Reworking a Nanobody Against a DUF3088 Family Protein

The target is a DUF3088 family protein from Permianibacter, possibly one domain of it: MERETLFLLSPNFADTKVGPIPFFCIHCAAVEGMLSYFPELQQLLEVKRIAFPRPRPEVIAVLGEAHQSCPVLAVAKPHPGAQHLLKQSTETGNYFVAGPEAIAAYLAIVYGIAAAHPKMP
The binder is a nanobody, numbered straight along its chain rather than by an antibody scheme, and this is the starting reference: QVQLQESGGGLVQAGGSLRLSCAASEHNDSIHVVGWFRQAPGKEREFVAAIFLRVDLTYYADSVKGRFTISRDNAKRTQYLQMSSLKPEDTAVYYCAAKGGVVGFTNPEYYDYWGQGTQVTVSS

Here is the predicted structure of the unmutated complex.
């Protein structure tokens, strides 16, 4: 992949196991906020907004069946400063960063955006 | 402290080609972006192109897209701007510059390190 791929769930999805109302993923919303704060990222990342139900074929194609959770950032090559944040799919061999905190840290290291502020008392 | 040096400018006829070089004096892990800007007489410095070093991506201003290409040689700490199909409107002093992150990569005010500039003149 030329551009690293960011998978996010589209909001307003159904999950009848939880209830009859529409939902959104609060962790994906945090990553959407990063794209809003740093719009240059939308020039540099491939952002894919996908439907909630599994299977998630676009994620499976890149990361395999075991790694379908969103938000997730697919990485083709490890970066020296970010290796501690990377996981690797045994099915596809691709590296990835899972969850909003790890993604924020990765983007700060590799793209040089502002770091997420630690909680202050 | 990194210093940038441009070279390869000169006089060329319209339709011709030139290759500019931007050499860095030392490696700097804080640099994420190398950009090219140009300034014609009486005009403001404008964005031309950028290379994003940690992700190997390039980005071009609409006015040069398809005609200009960035490449690099990491062993020499050098990046190149290959300019083709040159027009009289491309006449300017060309600068390379470097910065620590992607925010504001088209805005010259966000760049920390600058070369001295190299003149490109395209005759009609």
């Amino acid at each position: 992949m030329e551009r690293e791929t960011l998978f996010l769930l589209s909001p307003n999805f159904a999950d009848t196991k939880v209830g009859p109302i529409p939902f959104f993923c609060i962790h994906c919303a945090a990553v959407e906020g990063m794209l809003s704060y740093f719009p240059e990222l939308q020039q540099l990342l491939e952002v894919k907004r996908i439907a909630f139900p599994r299977p998630r074929p676009e994620v499976i194609a890149v990361l395999g069946e075991a790694h379908q959770s969103c938000p997730v950032l697919a990485v083709a090559k490890p970066h020296p400063g970010a290796q501690h944040l990377l996981k690797q799919s045994t099915e596809t061999g691709n590296y990835f960063v899972a969850g909003p905190e790890a993604i924020a840290a990765y983007l700060a290291i590799v793209y040089g955006i502002a770091a997420a502020h630690p909680k202050m008392p | 402290q990194v210093q940038l040096q441009e070279s390869g400018g000169g006089l060329v006829q319209a339709g011709g080609s030139l290759r500019l070089s931007c050499a860095a004096s030392e490696h700097n892990d804080s640099i994420h972006v190398v950009g090219w800007f140009r300034q014609a007489p009486g005009k403001e410095r404008e964005f031309v192109a950028a290379i994003f070093l940690r992700v190997d991506l390039t980005y071009y201003a609409d006015s040069v897209k398809g005609r200009f290409t960035i490449s690099r040689d990491n062993a020499k700490r050098t990046q190149y701007l290959q300019m083709s199909s040159l027009k009289p409107e491309d006449t300017a002093v060309y600068y390379c510059a470097a910065k620590g992150g992607v925010v504001g990569f088209t805005n010259p005010e966000y760049y920390d390190y600058w070369g001295q500039g190299t003149q490109v003149t395209v005759s009609s």
Structures and effects alike are computed by a structure prediction model, and nothing here has been tested at the bench.

1. We begin in CDR3 of the binder with Gly104 to Pro. In the reference, the backbone of Gly104 hydrogen-bonds to Glu40, on a helix of the target. If Gly104 to Pro were made, binding to the target would probably be badly compromised. The model finds no pose for this mutant that we can trust, so there are no new contacts to read. A likely reason is that proline's rigid ring restricts the loop where glycine leaves it free. The reference stays as it is.

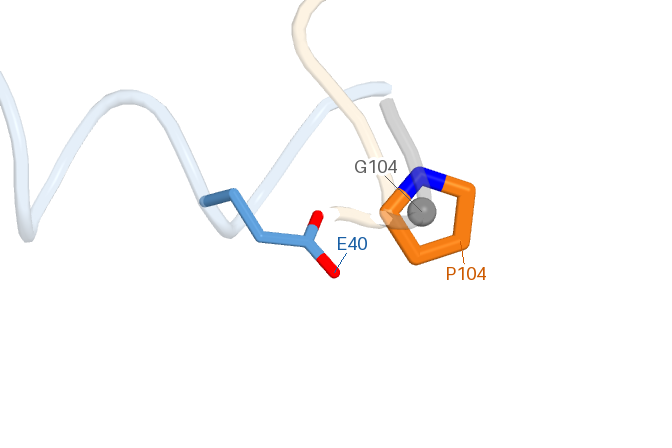
Close-up of Gly104 to Pro, with the old side chain in gray, the new one in orange and the target's Glu40 in blue. Only one of the repeated predictions is pictured each time, with dashes for its possible hydrogen bonds; the text counts only contacts that most of the models share.

2. The next mutation is Glu109 to Asn, also in CDR3. Glu109 has no steady contact with the target. Bearing the Glu109 to Asn substitution, the binder is predicted to bind the target more strongly, by a clear margin. Asn109 has no steady contact either, so the interface does not explain the gain. What we can say is that the mutation removes a negative charge from the loop. Asn109 is carried forward into the new reference.

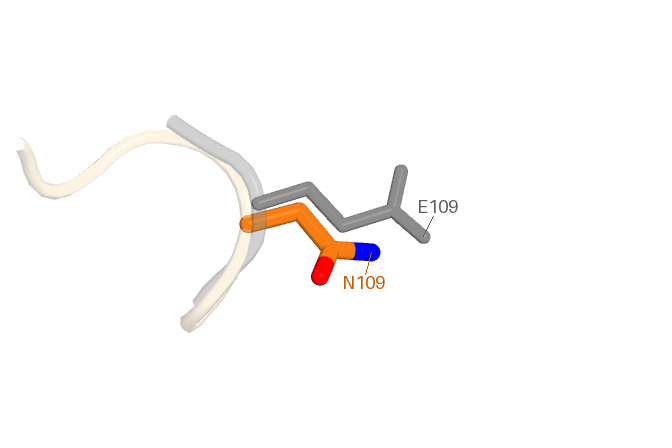
Close-up of Glu109 to Asn, where no target residue is near enough to be drawn.

3. This mutant carries two mutations: Asp56 to Ala in CDR2 and Gly101 to Tyr in CDR3. Asp56 forms a salt bridge with the target's Lys77, while Gly101 only grazes Tyr111 and Gly112. Predicted affinity after the pair stands far below that of the running best. No reliable pose comes back for either new residue. Losing the negative partner of Lys77 probably hurts, but a large tyrosine has also replaced a glycine, and the pair cannot be separated. Neither mutation is kept.

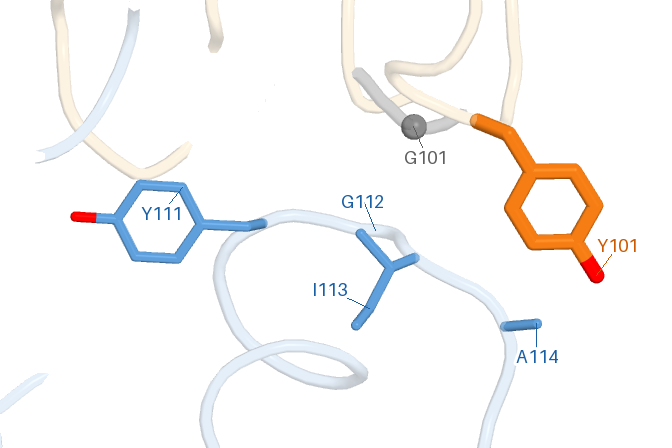
Close-up of Gly101 to Tyr, with the target's Tyr111, Gly112, Ile113 and Ala114.

4. Now Val102 to Ile, in CDR3. Val102 packs against Leu44 and Tyr111 of the target, and its backbone pairs with the backbone of Tyr111. Introduced into the running best, Val102 to Ile is expected to produce no real net change in binding. Ile102 keeps the backbone pairing and both packing partners, and it also reaches Glu40, Leu41 and Ile113. The extra contacts bring no visible benefit, and they don't tell us why. Both residues are greasy and similar in shape, which fits the small effect. The reference keeps Val102.

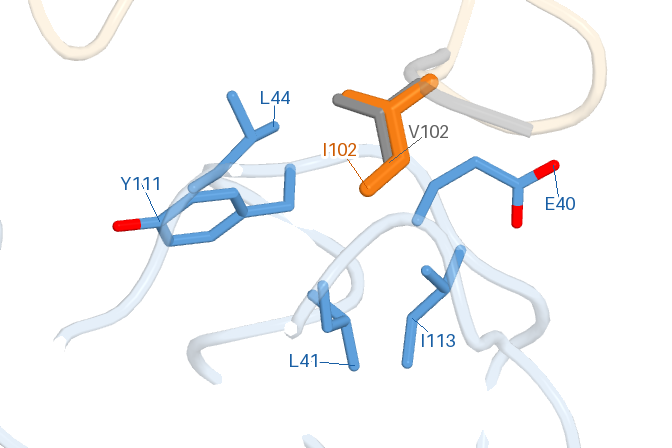
Close-up of Val102 to Ile, with the target's Glu40, Leu41, Leu44, Tyr111 and Ile113.

5. We return to position 104 with Gly104 to Ser. The glycine is still there in the reference, its backbone hydrogen-bonded to the target's Glu40. If Gly104 to Ser were made, binding would probably be compromised, plainly though not drastically. Ser104 keeps the same backbone hydrogen bond, so that contact cannot account for the loss. Perhaps even a small side chain is unwelcome here, or the loop misses glycine's freedom. Gly104 stays.

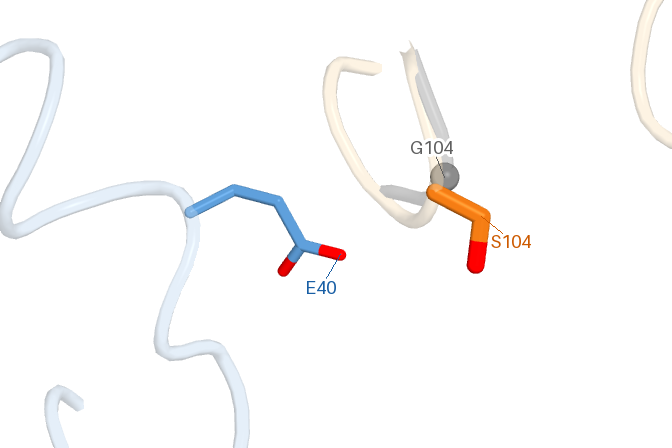
Close-up of Gly104 to Ser, with the target's Glu40.

6. In CDR1, the mutation is His32 to Met. The side chain of His32 hydrogen-bonds to the backbone of the target's Ile109, and the ring rests on Tyr111 and Gly112. Bearing the His32 to Met substitution, the binder is predicted to bind the target more strongly, again by a clear margin. Met32 gives up the hydrogen bond and leans on Gly112 alone, while Val103 of the binder picks up Ile113. A nonpolar side chain probably suits this largely nonpolar stretch of the target. Met32 joins Asn109 in the reference.

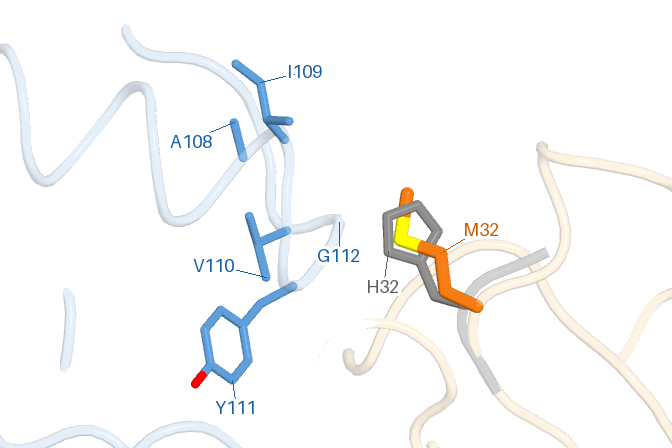
Close-up of His32 to Met, with the target's Ala108, Ile109, Val110, Tyr111 and Gly112.

7. Leu57 to Ile comes next, in CDR2. Leu57 packs against Glu2, Arg3 and Leu44 of the target. Predicted affinity after Leu57 to Ile stands about level with that of the running best. Ile57 holds on to Arg3 and Leu44 but lets go of Glu2. Elsewhere in the binder, the backbone of Thr58 gains a hydrogen bond to Arg3, and Phe105 now meets Leu44. The two side chains are equally greasy and the same size, so a small effect is unsurprising. This mutant is not adopted, and Leu57 remains.

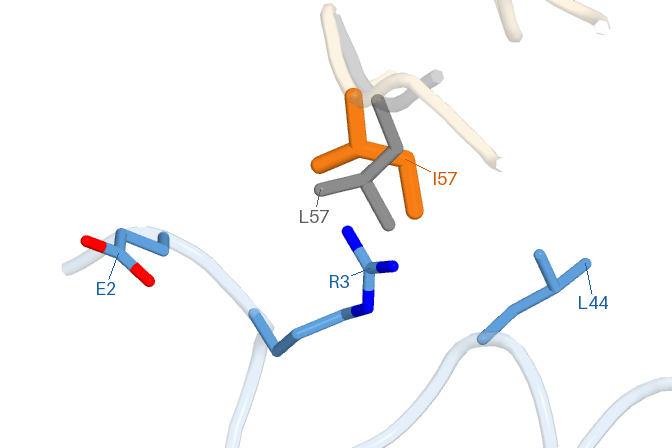
Close-up of Leu57 to Ile, with the target's Glu2, Arg3 and Leu44.

8. Back in CDR3, the mutation is Gly101 to Pro. Gly101 makes only light contact with the target's Tyr111 and Gly112. Introduced into the running best, Gly101 to Pro is predicted to produce a large loss in binding. Pro101 does press more firmly on Gly112, but Val103 of the binder loses Ile113. The added contact evidently doesn't pay for itself in the model, and the likely culprit is proline's stiffness in a loop that uses glycine. Gly101 stays.

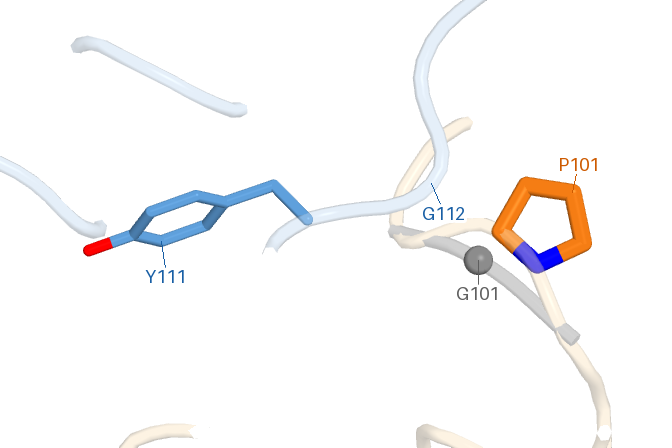
Close-up of Gly101 to Pro, with the target's Tyr111 and Gly112.

9. Two CDR2 mutations go in together: Phe52 to Thr and Leu57 to Ile. Phe52 packs against the target's Leu44, and Leu57 covers Glu2, Arg3 and Leu44. If both were made, binding would probably be improved, by a clear margin. Thr52 hardly reaches Leu44, and Ile57 keeps Arg3 and Leu44. Met32 now also meets Val110 and Tyr111, Val55 moves from Tyr111 to Val110, and Val103 loses Ile113. Leu57 to Ile did almost nothing alone, so the gain seems to need Phe52 to Thr, by itself or in combination. A smaller residue at 52 may let neighbors settle better. Both mutations are carried forward.

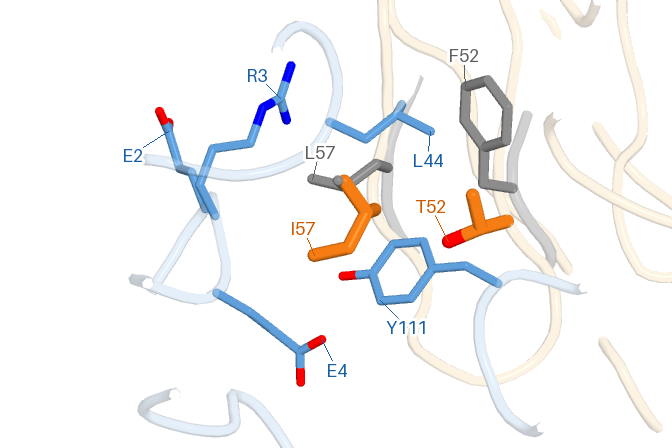
Close-up of Leu57 to Ile and Phe52 to Thr, with the target's Glu2, Arg3, Glu4, Leu44 and Tyr111.

10. Staying in CDR2, we take Arg54 to Glu. Arg54 packs against His79 and Val110 of the target, and its side chain hydrogen-bonds to the backbone of Ile109. Bearing the Arg54 to Glu substitution, the binder is predicted to bind the target far less strongly. Glu54 still packs on His79 and Val110 and gains a hydrogen bond to His79, but the one to Ile109 is gone. Reversing the charge while losing that bond is the probable cost. Arg54 stays.

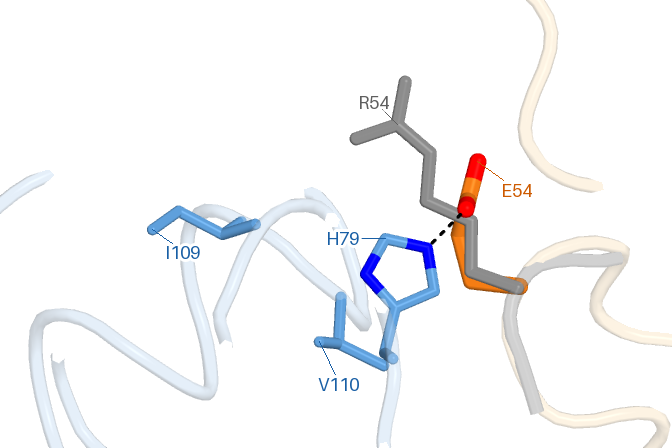
Close-up of Arg54 to Glu, with the target's His79, Ile109 and Val110.

11. Next is Thr52 to Tyr, at a CDR2 position we have already visited. In the current reference, Thr52 just brushes the target's Leu44. Predicted affinity after Thr52 to Tyr stands far below that of the running best. The model gives no trustworthy placement for Tyr52, so we cannot name a clash or a lost partner. Size is a reasonable suspect, since tyrosine is much bulkier than threonine. Thr52 is retained.

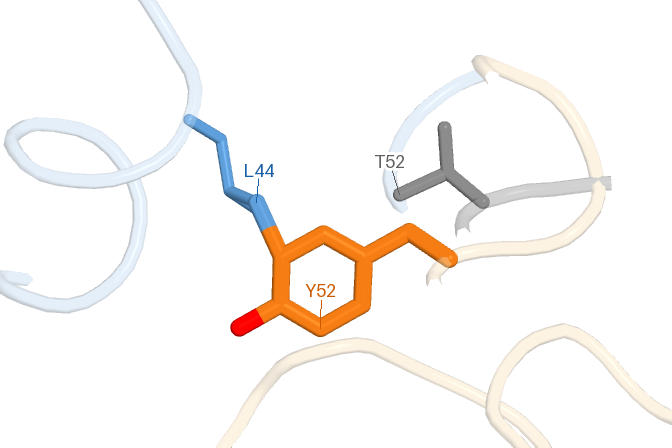
Close-up of Thr52 to Tyr, with the target's Leu44.

12. The mutation here is Tyr59 to Lys, at the far end of CDR2. Tyr59 packs against the target's Gln43 and hydrogen-bonds to it. Introduced into the running best, Tyr59 to Lys is predicted to produce a large loss in binding. Lys59 bonds to the backbone of Gln43 and packs on Gln43 and Leu44, but it sits close to Arg3, which is also positive. Val55 trades Val110 for Tyr111, and Thr58 loses its backbone bond to Arg3. Repulsion between like charges is the likely problem. Tyr59 stays.

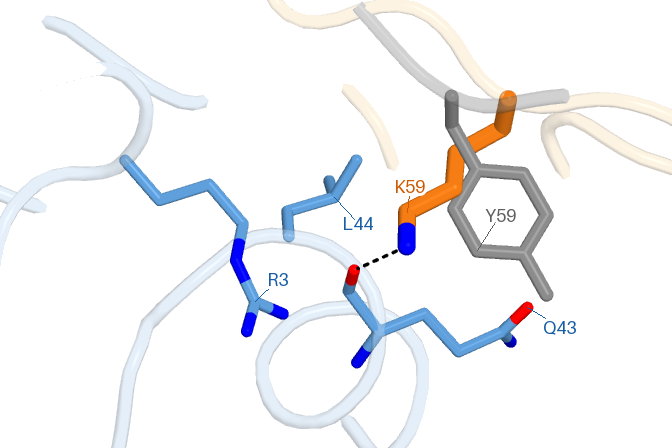
Close-up of Tyr59 to Lys, with the target's Arg3, Gln43 and Leu44.

13. This mutant pairs Arg54 to Leu in CDR2 with Val103 to Lys in CDR3. Arg54 packs on the target's His79 and Val110 and bonds to the backbone of Ile109. Val103 makes light contact with Phe38, Glu40 and Ile113. If both mutations were made, binding would probably be severely compromised. Leu54 keeps the packing but cannot make the hydrogen bond, and Lys103 only skims Glu40. Framework Arg72 also moves away from Lys77, a like charge. The missing bond may contribute, but the pair doesn't tell us how much each mutation costs. The reference is unchanged.

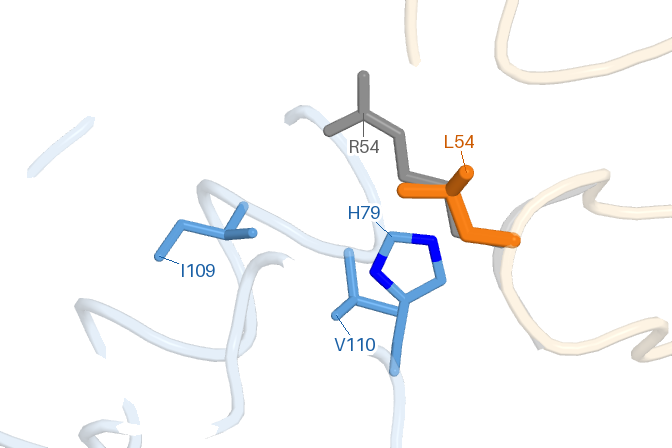
Close-up of Arg54 to Leu, with the target's His79, Ile109 and Val110.

14. Now a single mutation at the same place, Arg54 to Phe. The arginine's partners are as before: His79 and Val110 for packing, and the backbone of Ile109 for the hydrogen bond. Bearing the Arg54 to Phe substitution, the binder is predicted to bind the target less strongly, a plain loss rather than a collapse. Phe54 still packs on His79 and Val110, and Val55 gains Tyr111. What disappears is the bond to Ile109, which phenylalanine's nonpolar side chain cannot replace, and that is the likely reason. Arg54 stays.

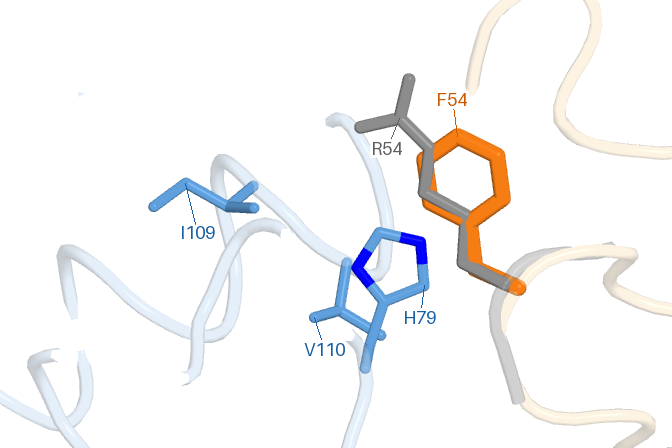
Close-up of Arg54 to Phe, with the target's His79, Ile109 and Val110.

15. At CDR2 position 57 we try Ile57 to Arg. Ile57 packs against Arg3 and Leu44 of the target. Predicted affinity after Ile57 to Arg stands below that of the running best, by a plain margin. Arg57 keeps both packing partners and adds hydrogen bonds to the backbone of Gln43 and Leu44. Val55 gains Tyr111 and Tyr59 gains Leu44, yet Thr58 loses its bond to Arg3. The new positive charge lies near that same Arg3, and this repulsion probably outweighs the gains. Ile57 remains.

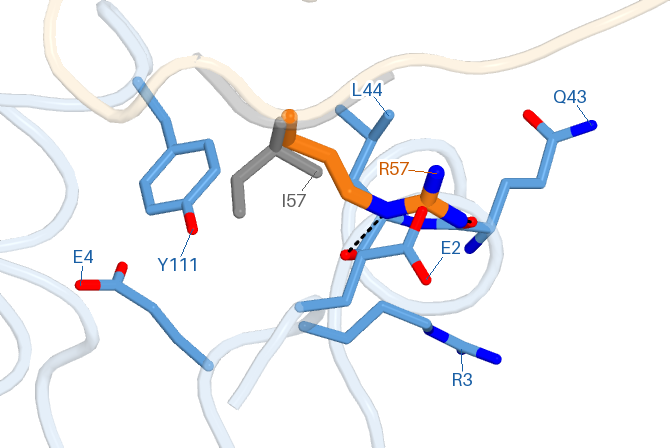
Close-up of Ile57 to Arg, with the target's Glu2, Arg3, Glu4, Gln43, Leu44 and Tyr111.

16. In CDR3, the mutation is Phe105 to Trp. Phe105 packs against Glu40, Gln43 and Leu44 on a target helix. Introduced into the running best, Phe105 to Trp is predicted to produce a large loss in binding. Trp105 still packs on Glu40 and Leu44 and gains a hydrogen bond to Gln43. Val55 picks up Tyr111, and Arg72 moves away from Lys77. On paper these contacts look respectable, so they don't explain the loss. The larger ring system may simply be too big here. Phe105 stays.

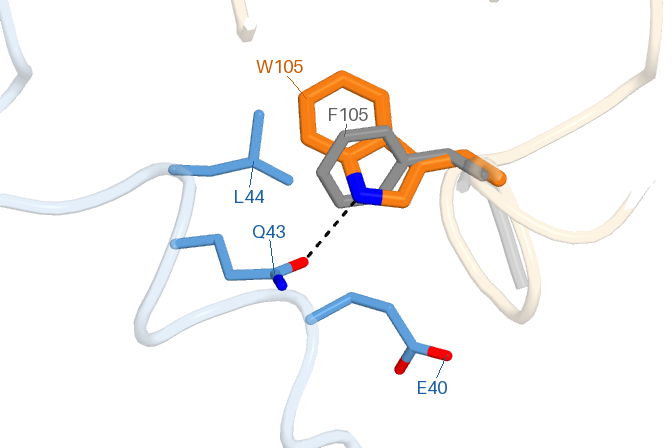
Close-up of Phe105 to Trp, with the target's Glu40, Gln43 and Leu44.

17. Two mutations come together here: Met32 to Tyr in CDR1 and Asn109 to Glu in CDR3. Met32 packs on Val110, Tyr111 and Gly112 of the target, and Asn109 has no steady partner. If both were made, binding would probably be compromised, by a plain margin. Tyr32 keeps all three partners, adds Ile109 and hydrogen-bonds to its backbone, while Glu109 touches nothing steadily. The richer contacts don't explain the loss. Restoring the negative charge at 109 may matter, since removing it helped earlier, but the pair leaves this open. Met32 and Asn109 both stay.

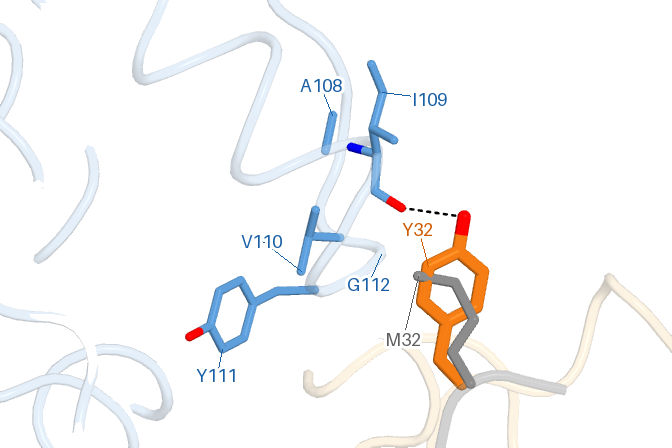
Close-up of Met32 to Tyr, with the target's Ala108, Ile109, Val110, Tyr111 and Gly112.

18. The last mutation is Phe105 to Gln. Phe105 is still packed against the target's Glu40, Gln43 and Leu44. Bearing the Phe105 to Gln substitution, the binder is predicted to bind the target far less strongly. The model offers no dependable pose, so Gln105 has no contacts to report. Swapping an aromatic ring for a polar, uncharged chain probably forfeits the packing on Leu44. Phe105 stays.

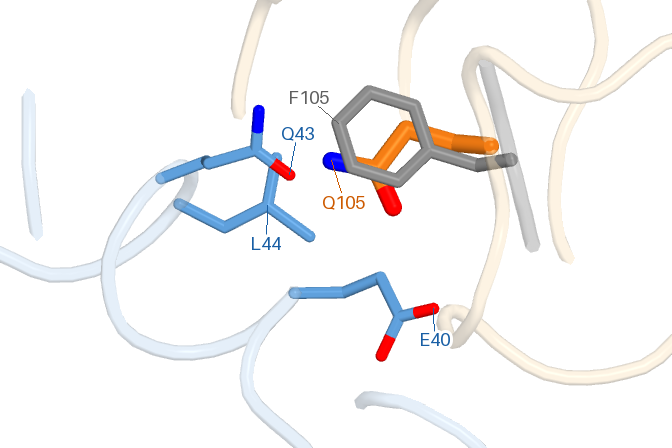
Close-up of Phe105 to Gln, the mutant laid onto the earlier design's pose, with the target's Glu40, Gln43 and Leu44.

So the overall best is the reference left by the ninth mutant, carrying His32 to Met, Phe52 to Thr, Leu57 to Ile and Glu109 to Asn. Its binding is predicted to be far stronger than the starting design's: QVQLQESGGGLVQAGGSLRLSCAASEHNDSIMVVGWFRQAPGKEREFVAAITLRVDITYYADSVKGRFTISRDNAKRTQYLQMSSLKPEDTAVYYCAAKGGVVGFTNPNYYDYWGQGTQVTVSS

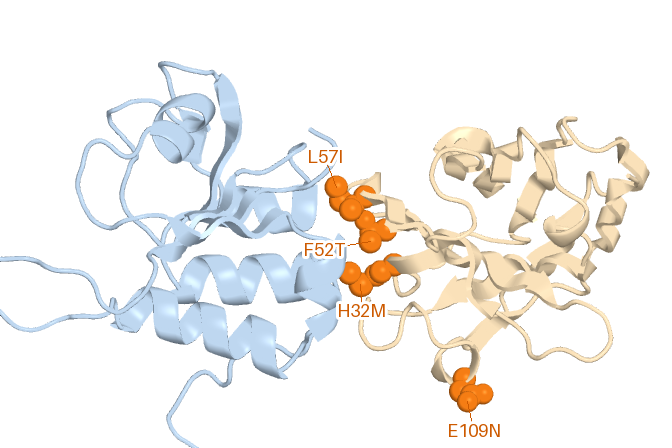
The whole final complex, with the target in pale blue, the binder in pale orange, and the side chains that differ from the start as orange spheres.

What, then, does this target want from a binder? The predictions favor an arginine at 54, bonded to the backbone of Ile109 and packed on His79 and Val110; every replacement tried loses that bond and ranks lower. They favor phenylalanine at 105 against Glu40, Gln43 and Leu44, with neither a larger ring nor a polar chain in its place. Tyrosine at 59 suits Gln43. Position 57 wants a greasy side chain, leucine or isoleucine, and new positive charge near Arg3 is best avoided there and at 59. Valine or isoleucine serves equally at 102, beside Leu44 and Tyr111.

In CDR3, glycine is the safe choice at 104, where both proline and serine cost binding, and at 101, where proline does; tyrosine at 101 was only seen alongside another mutation. Methionine at 32 is preferred to histidine, while tyrosine there remains unresolved. Threonine at 52 looks better than a bulky aromatic, although its gain came together with isoleucine at 57. Asparagine beats glutamate at 109, for reasons the contacts don't show. Asp56 is worth keeping for its salt bridge with Lys77, though its removal was never tested alone. The broader lesson is that added contacts don't guarantee a better prediction: several mutants gain them and still fall behind.